The target was a DUF4097 domain-containing protein from Pyrobaculum, and the sequence used may be just one domain of it. The site lay almost entirely on β-strands, where aromatic and other uncharged side chains mingle with acidic ones.

Target sequence: MKCFCGRPALESGFCPYHDPNCVRDKACRRRLEFLPDCEKCNLPGGEVVDVSPRLRGARIYGPLAVQFVTGNVDLAEARGIDVYIHSVKGDVDLRGAKFRHVFINEVVGAVFLTGARLETAMLQSVKGDVNGDGIAAGGHVYAGGISGAVSLTDARIVGEALIEEVRGEVRIRAEAYSISLYRVKGDVALANSRVEGDIRIVESTGDRLDLSGVEIQGRVVILNSKFGGVRIDRADLFKKLVVL

The binder was a 125-residue nanobody, numbered sequentially along its chain rather than by an antibody scheme.

Starting nanobody: QVQLVESGGGSVQAGGSLRLSCAASGSTSSLKVMGWFRQAPGKEREGVAALILLFGITYYADSVKGRFTVSLDNAKNTVYLQMNSLKPEDTALYYCAAATEVRPLFLRPESYDYWGQGTQVTVSA

This is the structural model for those sequences.
Amino acid sequence: MKCFCGRPALESGFCPYHDPNCVRDKACRRRLEFLPDCEKCNLPGGEVVDVSPRLRGARIYGPLAVQFVTGNVDLAEARGIDVYIHSVKGDVDLRGAKFRHVFINEVVGAVFLTGARLETAMLQSVKGDVNGDGIAAGGHVYAGGISGAVSLTDARIVGEALIEEVRGEVRIRAEAYSISLYRVKGDVALANSRVEGDIRIVESTGDRLDLSGVEIQGRVVILNSKFGGVRIDRADLFKKLVVL
Amino acid sequence: QVQLVESGGGSVQAGGSLRLSCAASGSTSSLKVMGWFRQAPGKEREGVAALILLFGITYYADSVKGRFTVSLDNAKNTVYLQMNSLKPEDTALYYCAAATEVRPLFLRPESYDYWGQGTQVTVSA
Repeated sequence: MKCFCGRPALESGFCPYHDPNCVRDKACRRRLEFLPDCEKCNLPGGEVVDVSPRLRGARIYGPLAVQFVTGNVDLAEARGIDVYIHSVKGDVDLRGAKFRHVFINEVVGAVFLTGARLETAMLQSVKGDVNGDGIAAGGHVYAGGISGAVSLTDARIVGEALIEEVRGEVRIRAEAYSISLYRVKGDVALANSRVEGDIRIVESTGDRLDLSGVEIQGRVVILNSKFGGVRIDRADLFKKLVVL
Repeated sequence: QVQLVESGGGSVQAGGSLRLSCAASGSTSSLKVMGWFRQAPGKEREGVAALILLFGITYYADSVKGRFTVSLDNAKNTVYLQMNSLKPEDTALYYCAAATEVRPLFLRPESYDYWGQGTQVTVSA
């Protein structure tokens, strides 16, 4: 009898990595070893070094570190606690994933967090686009040092969206406590965002700044920034605008 | 260049408390993570606690979880380790560490760039 994955099955019809009874049994679970190529598996935490992990739909019940990958990182629909991704030449795919904390550092390629559910994401040094459309963050989203576009449309962020040092377009249509942009070189669109605190745009330049439809309870602070055109279409926003 | 200076070590009886401090100076604006490590004689240096400076995310070794608390005073560029319910096995030389990058696994020494010289904590039975 074989599991759907092709491994030998237990009496349940699943291999140990796909067997719900093994996950619930501490003795069985302790015998599992981390595998970097194991779709939909239940896995301990572990480290991936120098290989492209294929962990789509995996549930990882310990910390996961992925380092020095030439190729893609496939964690789409994966679930876990914390994930650390460092030094990738290729795309990082976390579409629909569920993690507590996501740390991504040094990527040459695209990062996909589309529809991900997490507490806090921190992305640093990405040469490529960052797509976080539909992200749900119980804490914060940070993206810094990005050479490419940053997208957070249909995002829900309980805390802050903090974007800094971006060379490319920044598009945000989000519910957030605050949105802060520092040293963006590119067009900025925050249209139809809903913000409980402040929007800050600091030391940024581009052709267009779009604030149309923005609903905010705090202030929009624009400091040391230059945009070729600024779009504001709500009268109440003008009263909350601070430009220095 | 970053300098880290620990203080607050000393001797205490089991069940007692101590608060360690780590003052950072120099190019501190580049720091992303600060951590506490310890080394008992004849043992390897082990991670105790870590703090990601942005958003204040904390990590603890299982052996100290619930007893130790790491915190930050931004105004003083100082990180603290509050150690409660101390045990003799907590006896060690405690080090502060800092990193300019967020690297995998915050309780591993290789994830850090700068180190203090350490402060001794001795817990007697």

All the structures and outcomes here were computed, and none was measured. In the starting model, the nanobody's CDR2 lay across target residues H101, F103, T120, M122, H140 and Y142. CDR3 covered the neighbouring stretch around Y84, and its R108 formed a salt bridge with the target's E47.

The first round tried K32→R in CDR1, where the lysine only grazed the target's Q124 and Y142. Predicted affinity was essentially unchanged, so the starting design stayed. The arginine hydrogen-bonded to Q124, and the binder's P104 picked up the target's A65, but a polar bond at the rim probably gains little over the bonds to water it replaces.

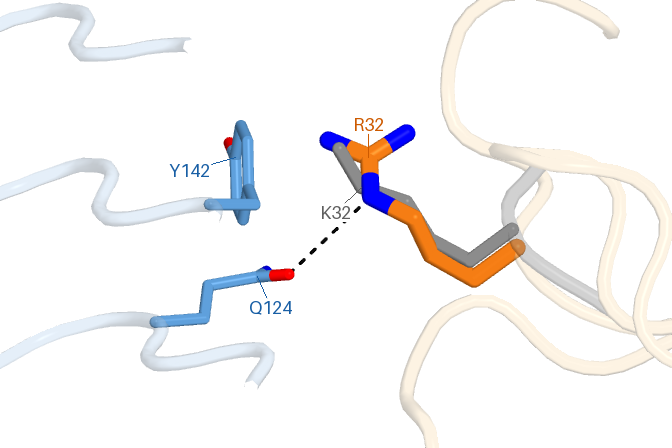
K32→R beside target Q124 and Y142, with the old side chain gray, the new one orange and target residues blue. Dashes in these pictures mark polar contacts in a single prediction; the description keeps to bonds found in a majority of the models.

Round two made E101→S in CDR3, removing a glutamate that sat near the like charge of the target's E106. The variant was predicted to bind about as well and was set aside. Serine only brushed the target's N105. Either the repulsion was mild, or its relief was offset by having a shorter side chain.

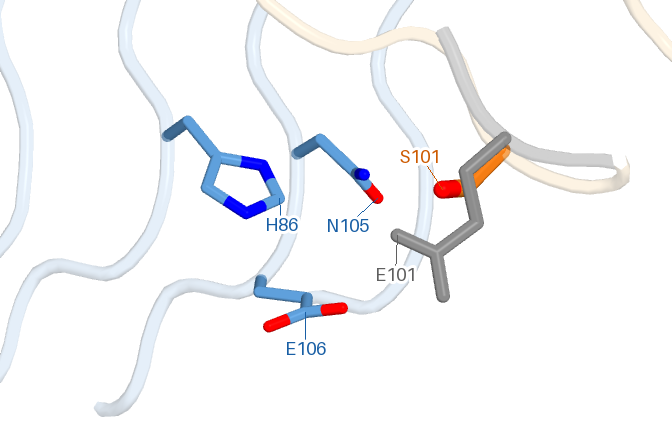
E101→S with target H86, N105 and E106.

Next came I57→F in CDR2, where the isoleucine rested against the target's H101 and T120. This underperformed badly in silico. The model could not place the variant reliably, leaving no new contacts to read, though a rigid ring may be too bulky for the space isoleucine filled.

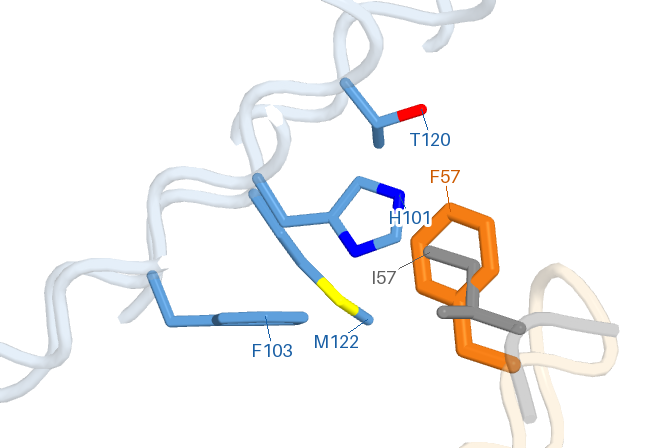
I57→F with target H101, F103, T120 and M122.

In round four, F106→D replaced a CDR3 ring lying against the target's Y84 and F103. Predicted affinity held level, and the mutation was not kept. Aspartate hardly reached Y84, while the binder's Y59 gained a hydrogen bond to Y84 and lost contact with F103. That so drastic a swap was tolerated suggested the ring contributed little overall.

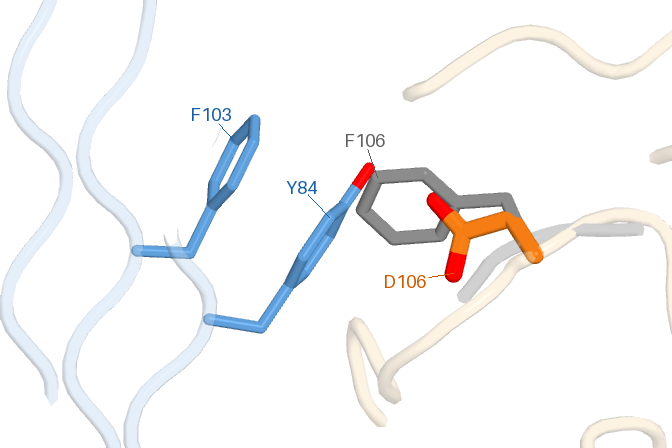
F106→D with target Y84 and F103.

Round five tried F55→Y in CDR2, where the phenylalanine nestled among the target's T120, M122, H140 and Y142. Predicted affinity fell steeply. The nanobody adopted another pose, with the tyrosine against G46, E47, P63 and A65 and hydrogen-bonded to the backbone of G46 and P63. The original niche probably had trouble accommodating a hydroxyl, which needs both room and a polar partner.

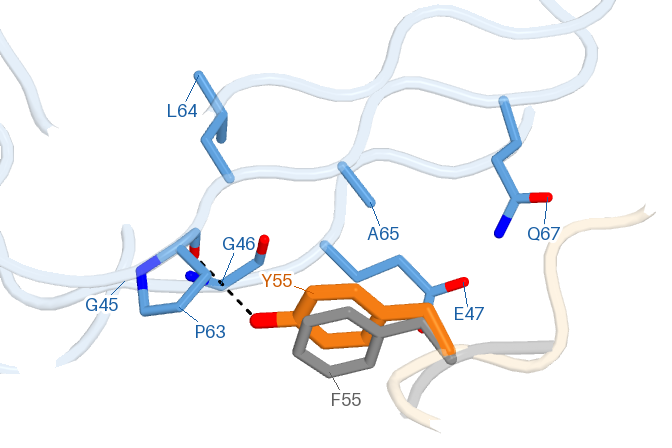
F55→Y, with the old binder overlaid on the variant's pose, near target G46, E47, P63 and A65.

F55→W then put a larger ring in place of the same phenylalanine. It too was predicted to bind far worse. Tryptophan kept T120, H140 and Y142, reached L162 and hydrogen-bonded to E160, but it lost M122, and the binder's I57 came away from H101. The indole seemed to unsettle CDR2 by more than its new contacts could repay.

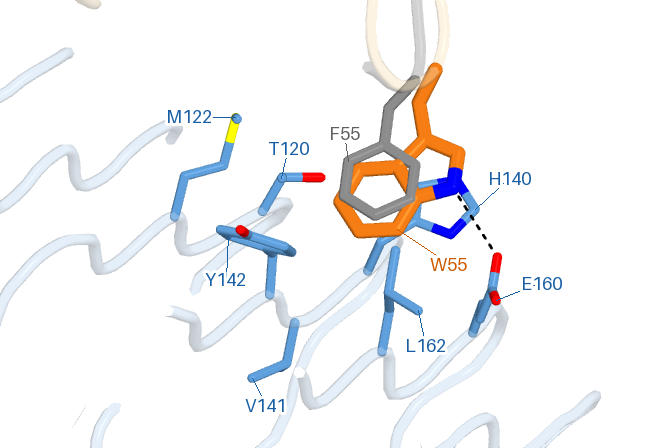
F55→W with target T120, M122, H140, Y142, E160 and L162.

Round seven made L105→F in CDR3, where the leucine touched the target's E47 and Y84. The variant outperformed the start in silico and became the best design so far, carrying F105 into the rounds that followed. The ring kept both contacts and extended to P63 and A65, and the neighbouring binder residue P104 also met A65. It likely covered a small nonpolar patch that leucine had left exposed.

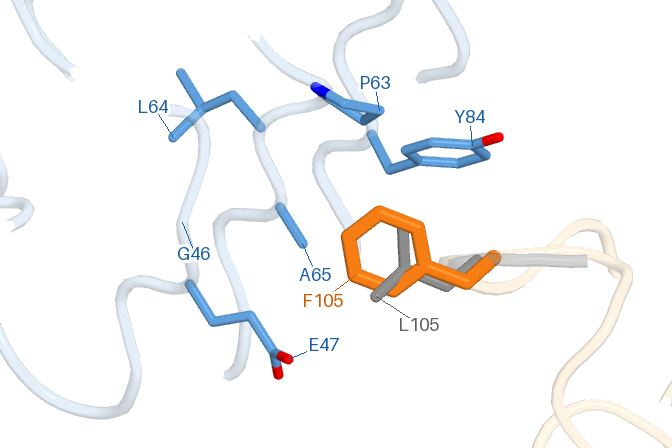
L105→F with target E47, P63, A65 and Y84.

On this background, round eight revisited K32→R, the lysine still only skimming the target's Q124 and Y142. There was no appreciable change in predicted binding, and lysine stayed. Arginine leaned on Q124 and hydrogen-bonded to it, while the binder's P104 lost the target's H86. Again, the added bond seemed to be worth little.

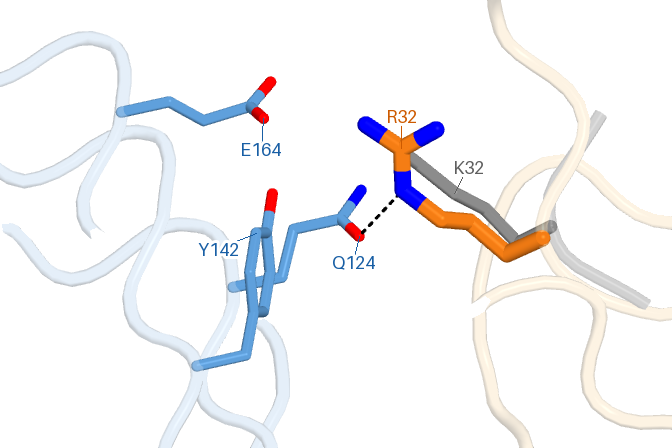
K32→R with target Q124, Y142 and E164.

Round nine tried V102→A in CDR3. The valine's side chain sat on the target's F103, and its backbone hydrogen-bonded to N105. Predicted affinity dropped sharply. Alanine made only glancing contact with either residue, and the binder's P104 lost H86. Alanine has the same backbone groups, so the valine's branches probably both covered F103 and held the main chain in position for its bond.

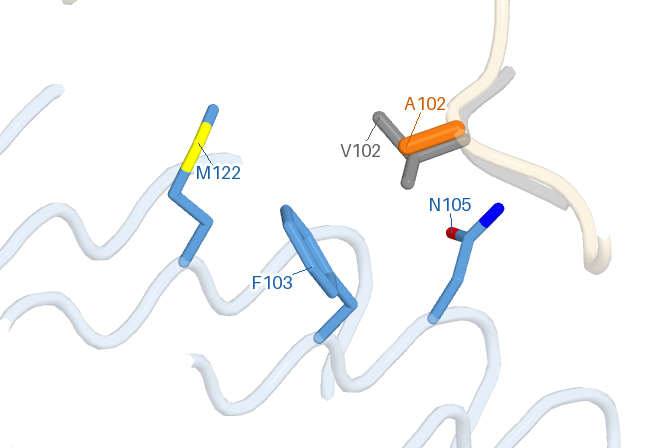
V102→A with target F103, N105 and M122.

Round ten returned to F55→Y, with the phenylalanine now touching the target's L162 as well as T120, M122, H140 and Y142. The variant fell far short of the best design so far in silico. No dependable pose emerged, which fitted the earlier inference that this niche suited a plain phenyl ring.

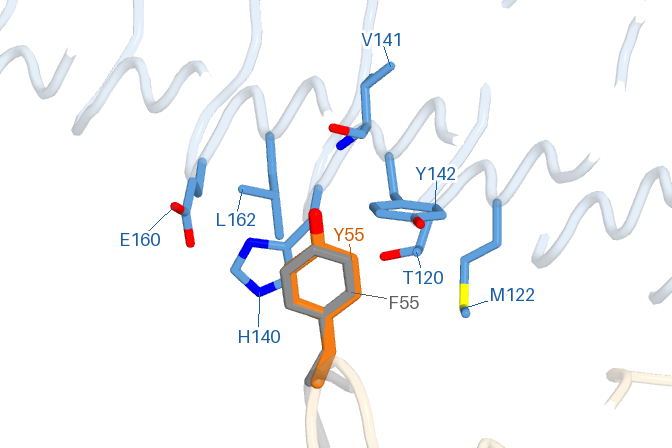
F55→Y, overlaid on the earlier design's pose, with target T120, M122, H140, Y142 and L162.

K32→E followed, reversing the charge of the lysine at the fringe of the target's Q124 and Y142. It was predicted to bind about equally well and was not adopted. The glutamate made no lasting contact, and the nanobody took a different pose, which makes the tie harder to interpret. Still, neither substitution suggested that much depended on this position.

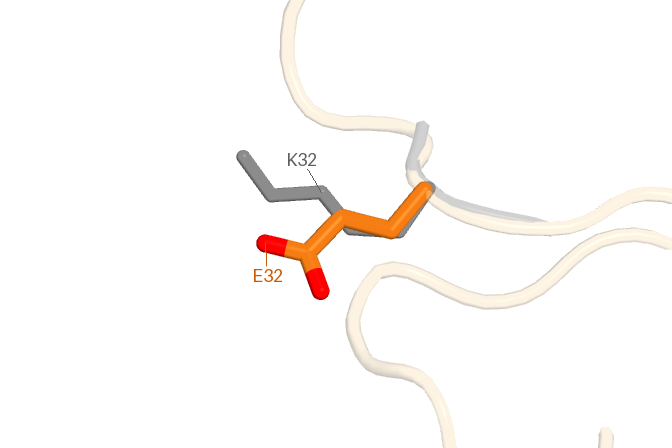
K32→E, with the old binder overlaid on the variant's pose and no target residue close enough to be drawn.

In round twelve, F55→R exchanged the ring bound among the target's T120, M122, H140, Y142 and L162 for a long, charged side chain. The variant underperformed by a wide margin in silico, and its placement was too uncertain to yield contacts. Despite the nearby target E160, arginine was presumably a poor substitute for a compact nonpolar ring.

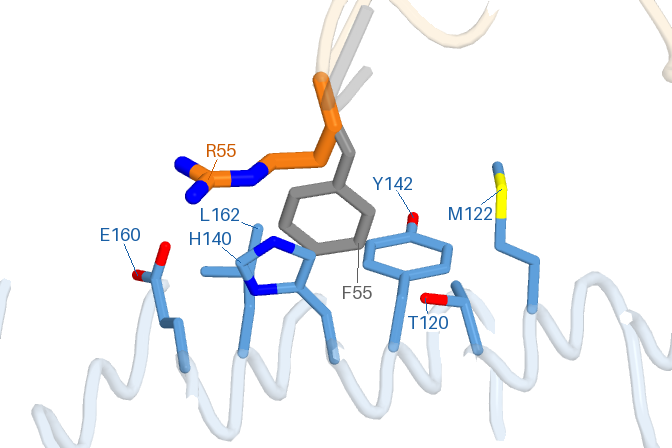
F55→R, overlaid on the earlier design's pose, with target T120, M122, H140, Y142, E160 and L162.

Round thirteen made L54→K in CDR2, where the leucine lay against the target's M122, Y142 and L162. Predicted affinity fell, and leucine was retained. Lysine still reached M122 and Y142 but lost L162, and the binder's P104 lost H86. Its aliphatic stem probably replaced only part of the leucine's surface, while bringing a charge to a greasy patch.

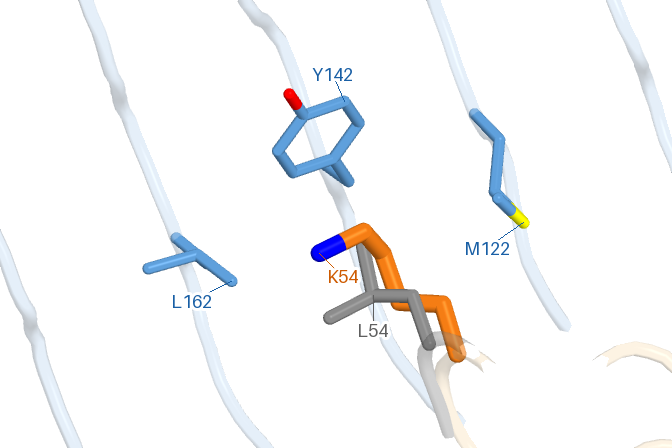
L54→K with target M122, Y142 and L162.

Y59→L came next, at a CDR2 tyrosine that hydrogen-bonded to the target's D82 and rested against D82 and F103. This variant was predicted to bind much worse, and the model found no convincing arrangement for it. Leucine lacks both the hydroxyl and the flat ring, and either loss could have been responsible.

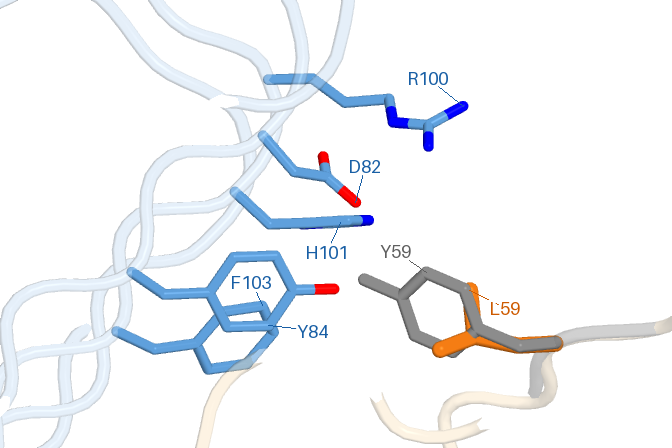
Y59→L, overlaid on the earlier design's pose, with target D82, Y84, H101 and F103.

Round fifteen tried F106→P, at the CDR3 phenylalanine that contacted the target's Y84 and F103. Predicted affinity rose, and the proline was kept alongside F105. Proline itself touched only Y84, but its surroundings adjusted. The binder's Y59 gained a hydrogen bond to Y84, its T100 made a backbone hydrogen bond to Q124, and its E101 settled against N105. Meanwhile Y59 no longer pressed against D82, though their hydrogen bond remained, and P104 lost H86. The Y59 bond to Y84 had also appeared with aspartate at 106, without benefit, so it was unlikely to be the whole explanation. Proline may have stiffened CDR3 in a shape that suited the site.

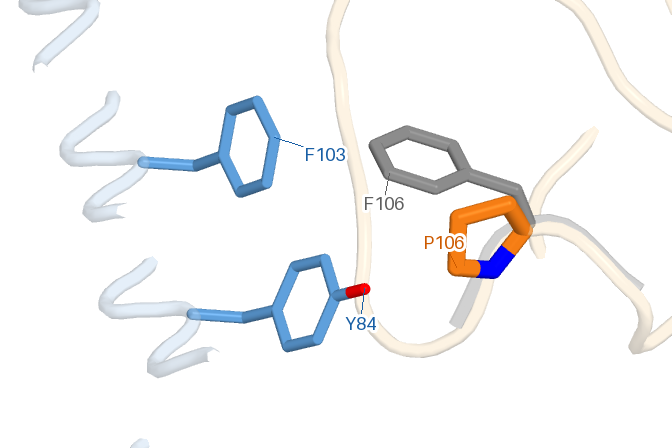
F106→P with target Y84 and F103.

The best design overall thus carried L105→F and F106→P. It was predicted to bind far better than the start, and its interface was modelled with confidence.

Final nanobody: QVQLVESGGGSVQAGGSLRLSCAASGSTSSLKVMGWFRQAPGKEREGVAALILLFGITYYADSVKGRFTVSLDNAKNTVYLQMNSLKPEDTALYYCAAATEVRPFPLRPESYDYWGQGTQVTVSA

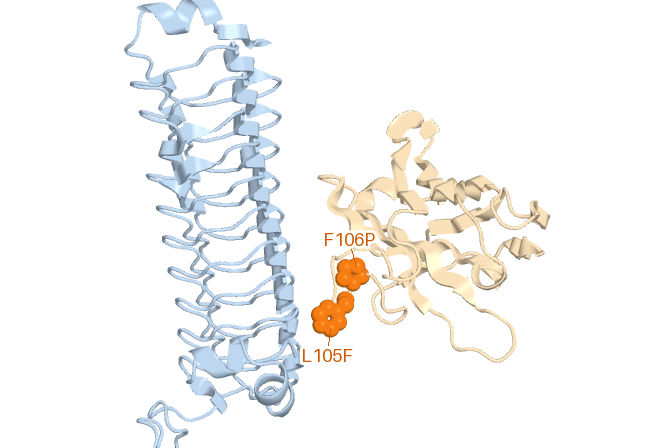
The final complex, with the target pale blue, the binder pale orange and the side chains that differ from the start as orange spheres.

Against this target, the predictions favored closely fitted nonpolar side chains spread across the strands. In CDR2, that meant leucine at 54 against the target's M122, Y142 and L162, phenylalanine at 55 among T120, M122, H140 and Y142, and isoleucine at 57 by H101, F103 and T120. Tyrosine at 59 supplied hydrogen bonds to the target's D82 and Y84. In CDR3, they favored valine at 102 over the target's F103, with its backbone bonded to N105, an aromatic ring at 105 reaching P63 and A65, and proline at 106 beside Y84. The binder's I52, P104 and R108 also sat in the interface but were never varied.

The predictions argued against a larger, more polar or charged residue at binder position 55, a ring at 57, a charge at 54, a smaller side chain at 102 and loss of the tyrosine at 59. Polar changes at 32 and 101 made little difference, and an added hydrogen bond was no guarantee of better predicted binding.